# Mutating a nanobody against a MerR family regulator

The target is a MerR family transcriptional regulator from Aurantimonas, and the sequence used may cover only one domain.

Target sequence: MNLAIGDLSRRTGVKIPTIRYYEEIGLLPAPPRSAGNRRLYGEAHLRRLGFVRHARELGFDIEAIRELLDLAGHPTRPCAKADEIATAHLADIDRKRSEEHTS

The binder is a nanobody (VHH), numbered sequentially along its chain rather than by an antibody scheme.

Starting design: QVQLVESGGGLVQAGGSLRLSCAASGATDELLIMTWFRQAPGKEREFVAAVLVARPVTTYLPSVKGRFTISRDNAKNTVYLQMSSLKPEDTAVYYCGGISPDGGLDEDFVNYWGQGTQVTVSS

The site is largely helical, spanning target residues E43 to A72, with G59 and F60 in a loop. The nanobody's CDR1 and CDR2 lie around target F60 and L68, while CDR3 reaches the stretch from L46 to L58. All structures here are modelled, and every binding outcome is a prediction, not a measurement. Each trial mutates the running best, which is initially the starting design.

## Trial 1: L105G

Change: L105G. Predicted effect on the binder's hold on the target: neither tighter nor looser. The CDR3 leucine rests against target L46 and R47, whereas glycine only grazes that area. Losing the side chain costs little, which suggests this contact is peripheral. The starting design stays.

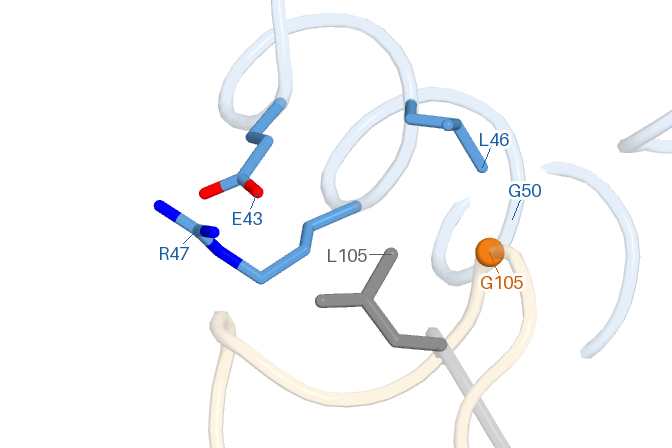
L105G near target E43, L46, R47 and G50, with the old side chain gray, the new one orange and target residues blue. The close-ups each come from a single predicted structure, whose polar contacts are dashed; some don't hold up in repeat predictions, and the text doesn't count them.

## Trial 2: D102W + D106S

As for D102W + D106S, the binder is predicted to bind about as well as before. In CDR3, D102 only brushes target R47, and the much larger tryptophan merely skims R47, R48, L69 and A72. Position 106 trades a faint contact with target H54 for one with R47, and binder L52 loses target L68. Neither mutation is kept.

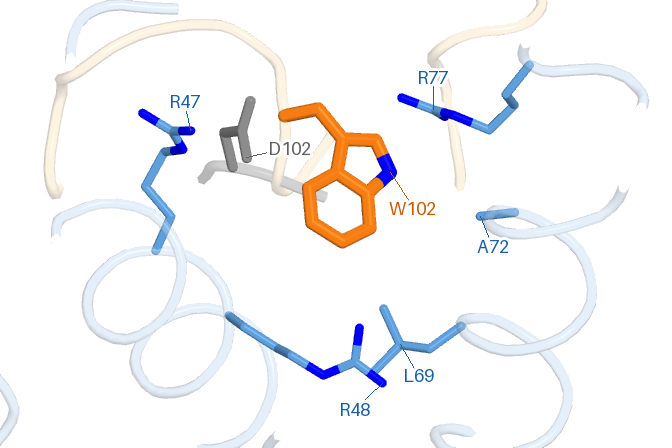
D102W near target R47, R48, L69 and A72, with the old binder laid onto the new pose.

## Trial 3: T59I + F109L

With T59I + F109L, predicted binding goes down sharply. In the running best, T59 of CDR2 hydrogen-bonds to the backbone of target L58, and F109 of CDR3 lies against target F51, H54, A55 and L58. Isoleucine lacks the hydroxyl and leucine the ring, but the variant cannot be placed reliably, so neither loss can be singled out. The pair is dropped.

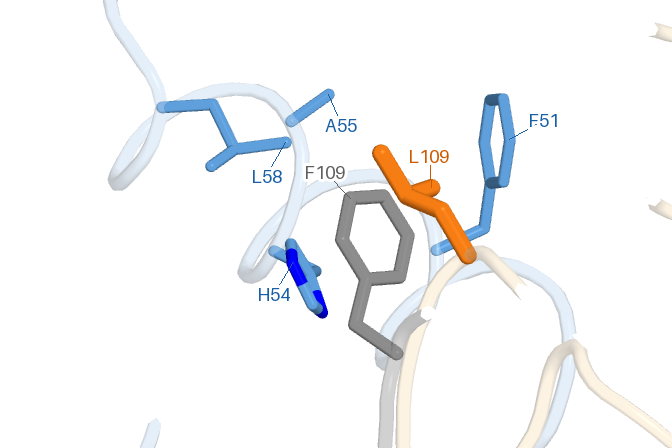
F109L with target F51, H54, A55 and L58.

## Trial 4: R55L

Against the running best, R55L raises predicted affinity. The CDR2 arginine forms a salt bridge with target E67. Leucine gives that up and nestles against E67, L68 and L71, while binder P101 gains contact with target H74. Covering the helix's leucines is probably worth more than an exposed charge pair that competes with water. R55L is carried forward.

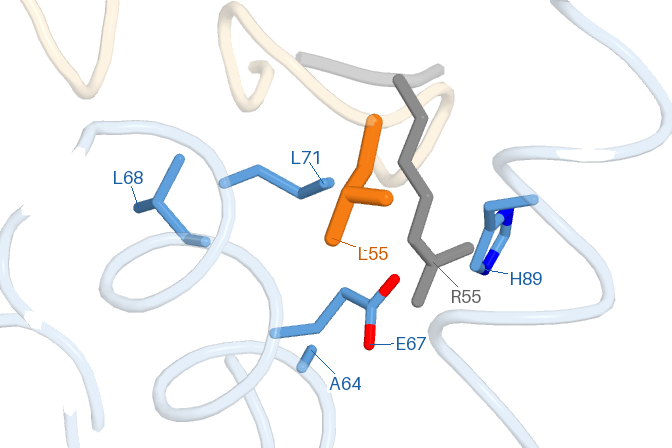
R55L with target A64, E67, L68 and L71, the old binder laid onto the new pose.

## Trial 5: T59I + F109Y

Change: T59I + F109Y. Predicted effect on the hold: looser. I59 still meets target G59 and F60 but loses both the hydrogen bond and the packing with L58. Y109 retains only target H54 from the phenylalanine's patch. Both positions let go of target L58, a plausible cause, though their shares cannot be separated. Neither is kept.

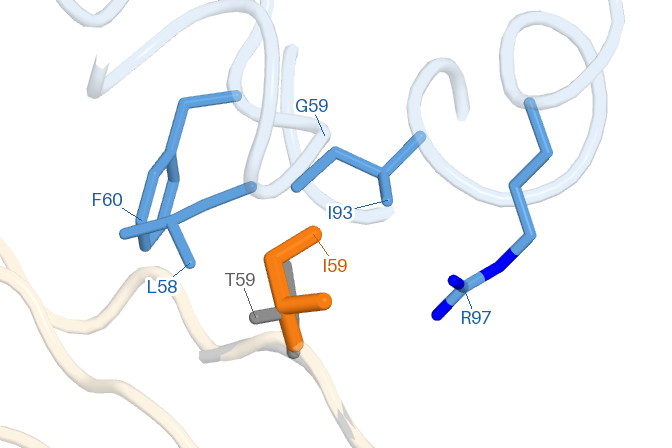
T59I with target L58, G59 and F60, the old binder laid onto the new pose.

## Trial 6: D106E

As for D106E, modelled binding ends up about where it was. The longer CDR3 side chain keeps its charge and reaches toward target R11 and T12 as well as H54, but all these contacts are faint. The running best is unchanged.

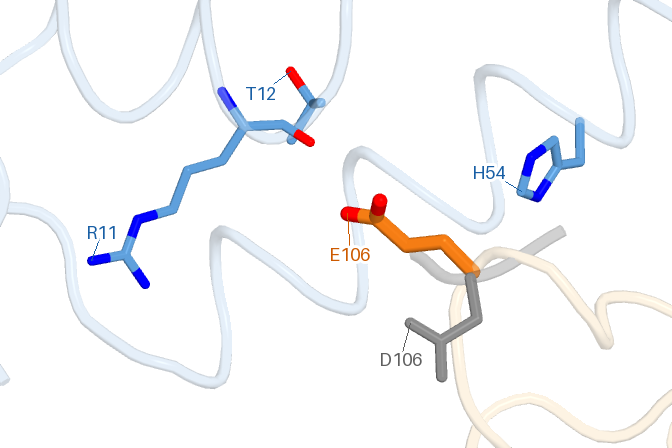
D106E near target R11, T12 and H54.

## Trial 7: A54K + P101L

What happens to predicted binding with A54K + P101L is that it goes up. In CDR2, alanine meets only target L71, while lysine stretches across L68, L71 and A72, presumably using its hydrocarbon stem. In CDR3, position 101 leaves target H74 for R47 and F51, where leucine suits the aromatic ring. Binder L105 also gains target E43. Either mutation or both may supply the gain, and both are carried forward.

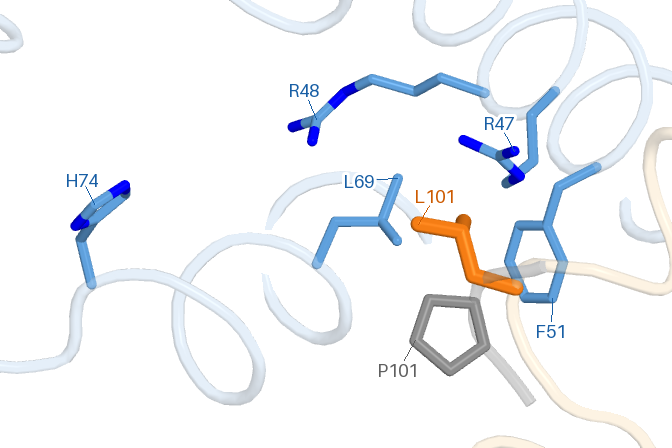
P101L with target R47, R48, F51, L69 and H74.

## Trial 8: K54L

With the running best as the baseline, K54L leaves predicted affinity level. Leucine covers the same target L68, L71 and A72 as lysine. This suggests that the position works through nonpolar contact and does not need the charge. K54 stays.

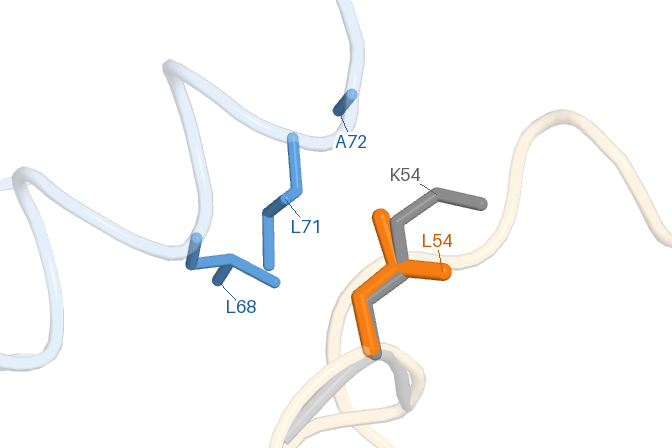
K54L against target L68, L71 and A72.

## Trial 9: L101K

Change: L101K. Predicted effect on the hold: looser. Lysine abandons target R47 and F51 for A72, and binder L105 loses target E43. A positive charge is probably unwelcome beside R47, and the nonpolar contact with F51 goes too. The swap between leucine and lysine that is harmless at binder position 54 is costly here, so L101 stays.

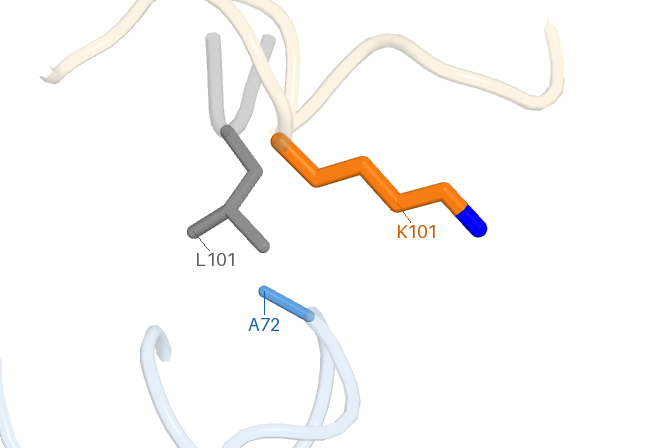
L101K near target A72, with the old binder laid onto the new pose.

## Trial 10: V53A + F109P

As for V53A + F109P, the binder is expected to bind about as well as before. V53 in CDR2 has no consistent target contact, and alanine only grazes target L68. P109 keeps just target H54, and binder L105 loses target E43. However, binder I33 picks up target A55 and L58, and the backbone of binder G103 hydrogen-bonds to target H54. These gains may offset the missing ring, so F109 is not indispensable. The pair is not adopted.

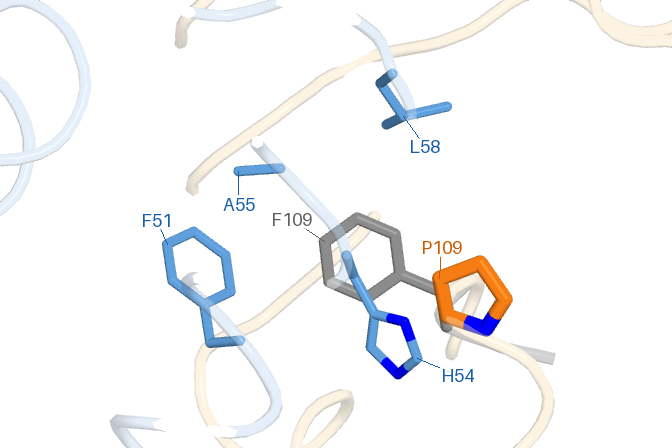
F109P with target F51, H54, A55 and L58.

## Trial 11: A50E + F109L

With A50E + F109L, predicted binding falls steeply. A50 in CDR2 sits against target F60, and F109 covers the patch around target F51 and L58. The variant yields no trustworthy complex. Forcing a carboxylate against an aromatic ring is a likely penalty, but F109L may contribute. Both are discarded.

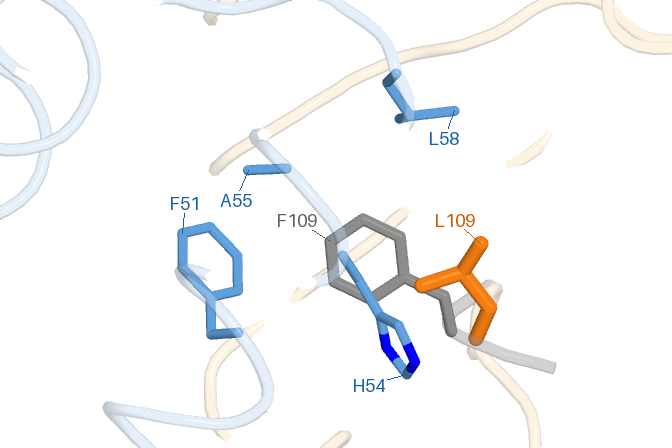
F109L with target F51, H54, A55 and L58, the variant laid onto the earlier design's pose.

## Trial 12: A50Y + D106S

Relative to the running best, A50Y + D106S greatly lowers predicted affinity. Y50 still contacts target F60, and S106 gains a backbone hydrogen bond with target H54. But binder L52 and V57 lose target A64, and T59 loses its hydrogen bond to target L58. Since D106S appeared in trial 2 without evident harm, the likelier cause is tyrosine's bulk prying CDR2 away. Neither is kept.

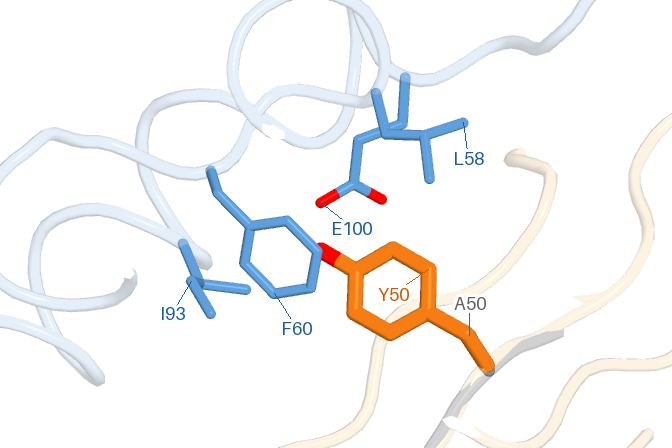
A50Y with target L58 and F60, the old binder laid onto the new pose.

## Trial 13: A50E + L52F

Change: A50E + L52F. Predicted effect on the hold: much looser. A50 and L52 both meet target F60 in the running best, with L52 also reaching A64 and L68. Adding charge and bulk here leaves no dependable binding geometry. A50E is shared with trial 11, making it the stronger suspect, while L52F alone is untested. The pair is dropped.

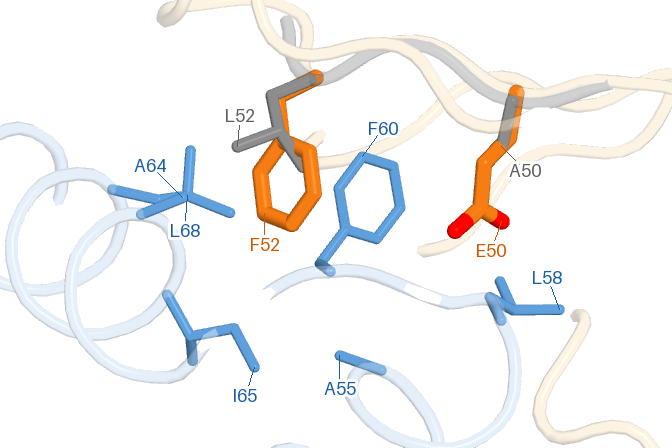
L52F and A50E with target L58, F60, A64 and L68, the variant laid onto the earlier design's pose.

## Trial 14: L55I + D106S

As for L55I + D106S, computed binding stays about the same. Isoleucine preserves leucine's contacts with target E67, L68 and L71, and serine brushes target H54 as aspartate did. Position 55 seems to accept either branched nonpolar shape. The running best stands.

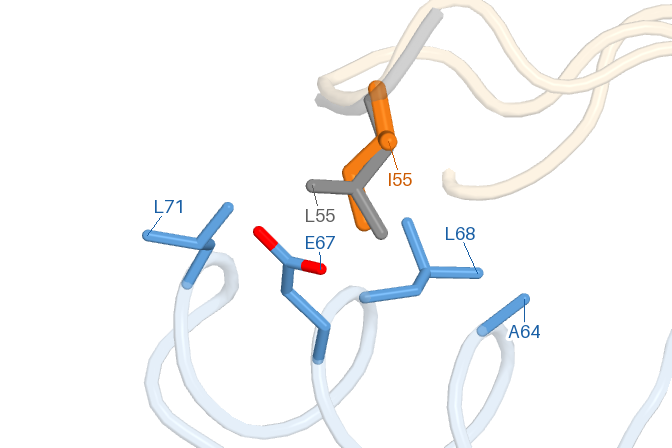
L55I with target A64, E67, L68 and L71.

## Trial 15: T58K

What happens to predicted binding with T58K is that it stays put. Both threonine and lysine at this CDR2 position make only glancing contact with target F60, so the added charge probably stays in solvent. T58 is retained.

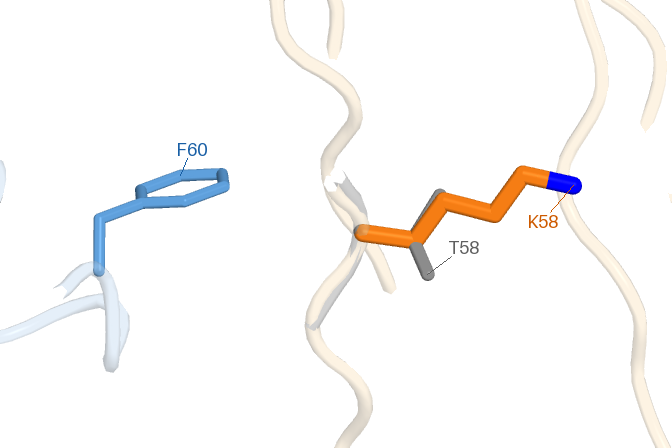
T58K near target F60.

## Trial 16: L55N + L101Q

Against the running best, L55N + L101Q lowers predicted affinity by a wide margin. L55 lies against target E67, L68 and L71, and L101 against R47 and F51, but neither amide replacement holds a lasting contact. The binder shifts, with L52 and V57 losing target A64 and K54 losing target A72. Polar groups seem poorly suited to these patches, though the damage cannot be apportioned. Both leucines stay.

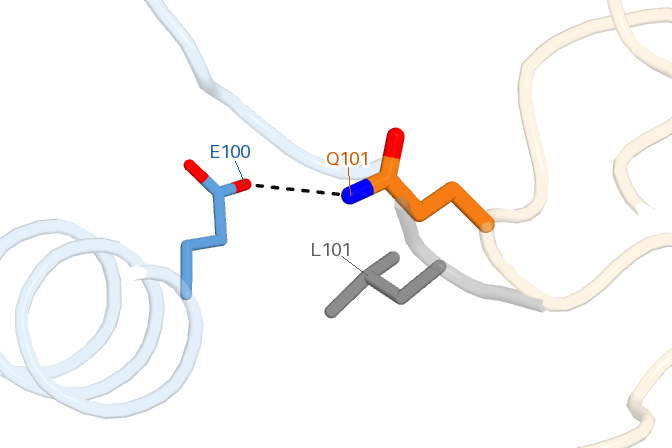
L101Q with target E100, the old binder laid onto the new pose.

## Trial 17: V57I + T59Y

Change: V57I + T59Y. Predicted effect on the hold: looser. In CDR2, I57 keeps valine's contacts with target F60 and A64. Y59 hydrogen-bonds to the backbone of target G59 instead of L58 and stops packing against L58, while the backbone of binder G103 gains a bond to target H54. As in trial 5, losing L58 accompanies a decline, which points to position 59 without isolating it. Neither is kept.

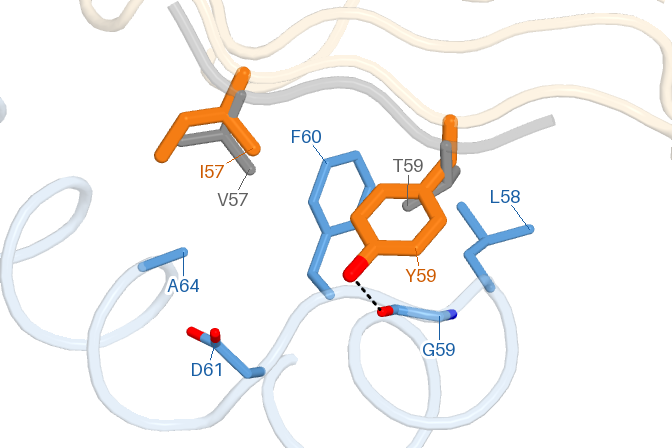
T59Y and V57I with target L58, G59, F60, D61 and A64.

## Trial 18: I99V

As for I99V, the binder is predicted to bind much as before. The shorter CDR3 side chain still reaches target F51, so the extra carbon appears to add little. I99 stays.

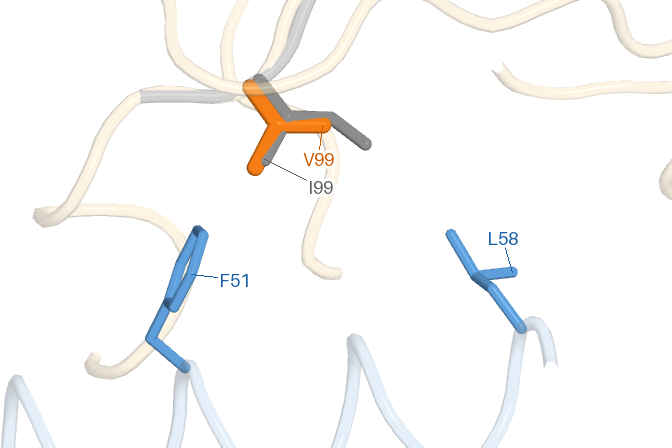
I99V with target F51 and L58.

## Trial 19: A50I

With A50I, predicted binding drops sharply. Isoleucine still touches target F60, but binder I33 trades F60 for L68, framework F47 loses target L58, and binder L52 loses target A64. This lone mutation is nonpolar, so size is the likely problem, which also fits the glutamate and tyrosine variants. A50 is retained.

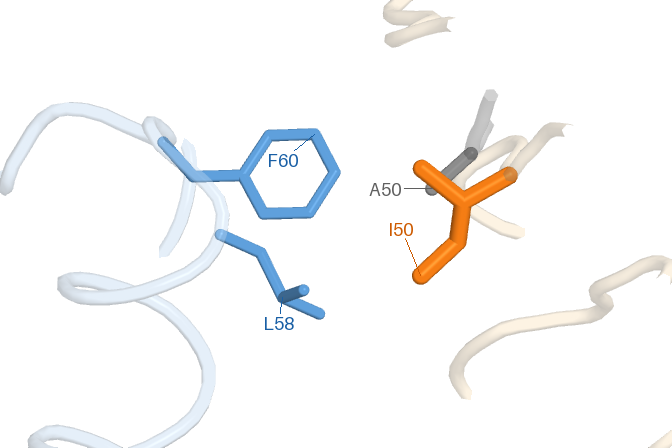
A50I with target L58 and F60.

## The final design

The best design overall is the starting nanobody with A54K + R55L + P101L. It is predicted to bind far better than the start, and its interface is modelled with confidence.

Final design: QVQLVESGGGLVQAGGSLRLSCAASGATDELLIMTWFRQAPGKEREFVAAVLVKLPVTTYLPSVKGRFTISRDNAKNTVYLQMSSLKPEDTAVYYCGGISLDGGLDEDFVNYWGQGTQVTVSS

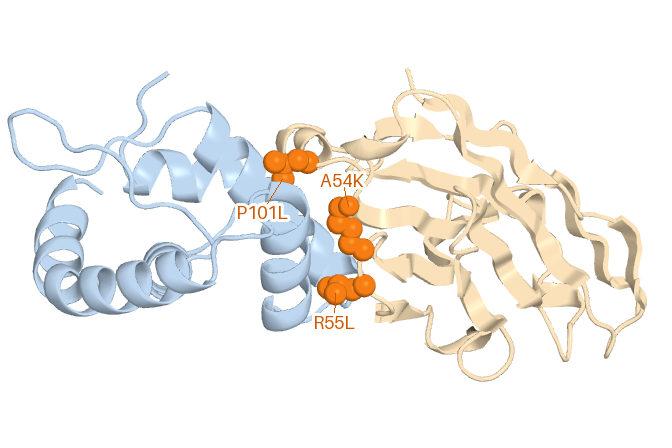
The whole final complex, with the target pale blue, the binder pale orange and the side chains that differ from the start as orange spheres.

## What this target wants

The predictions favor a close, mostly nonpolar fit around target L58 and F60, made by binder I33, F47, A50, L52, V57 and T59. Position 50 should stay small, since every larger residue tried there came with a steep predicted loss. Threonine is the safest choice at 59, where it bonds to the backbone of target L58, although its replacements were only tested alongside other mutations.

On the helix bearing target L68 and L71, the predictions favor leucine or isoleucine at binder position 55 over a salt-bridging arginine. Lysine and leucine serve equally at 54. Against target R47 and F51, leucine is preferred to lysine at 101, and isoleucine or valine suits 99. F109 covers target F51, H54, A55 and L58 and is a sensible default, though a proline variant holds level as other contacts form.

The substitutions tried at binder positions 58, 102, 105 and 106 show little sign of mattering, even though D102 forms a salt bridge with target R47 in the final model. The changes to avoid, on these predictions, are added bulk or charge at 50, a positive charge at 101, and polar amides at 55 and 101 together.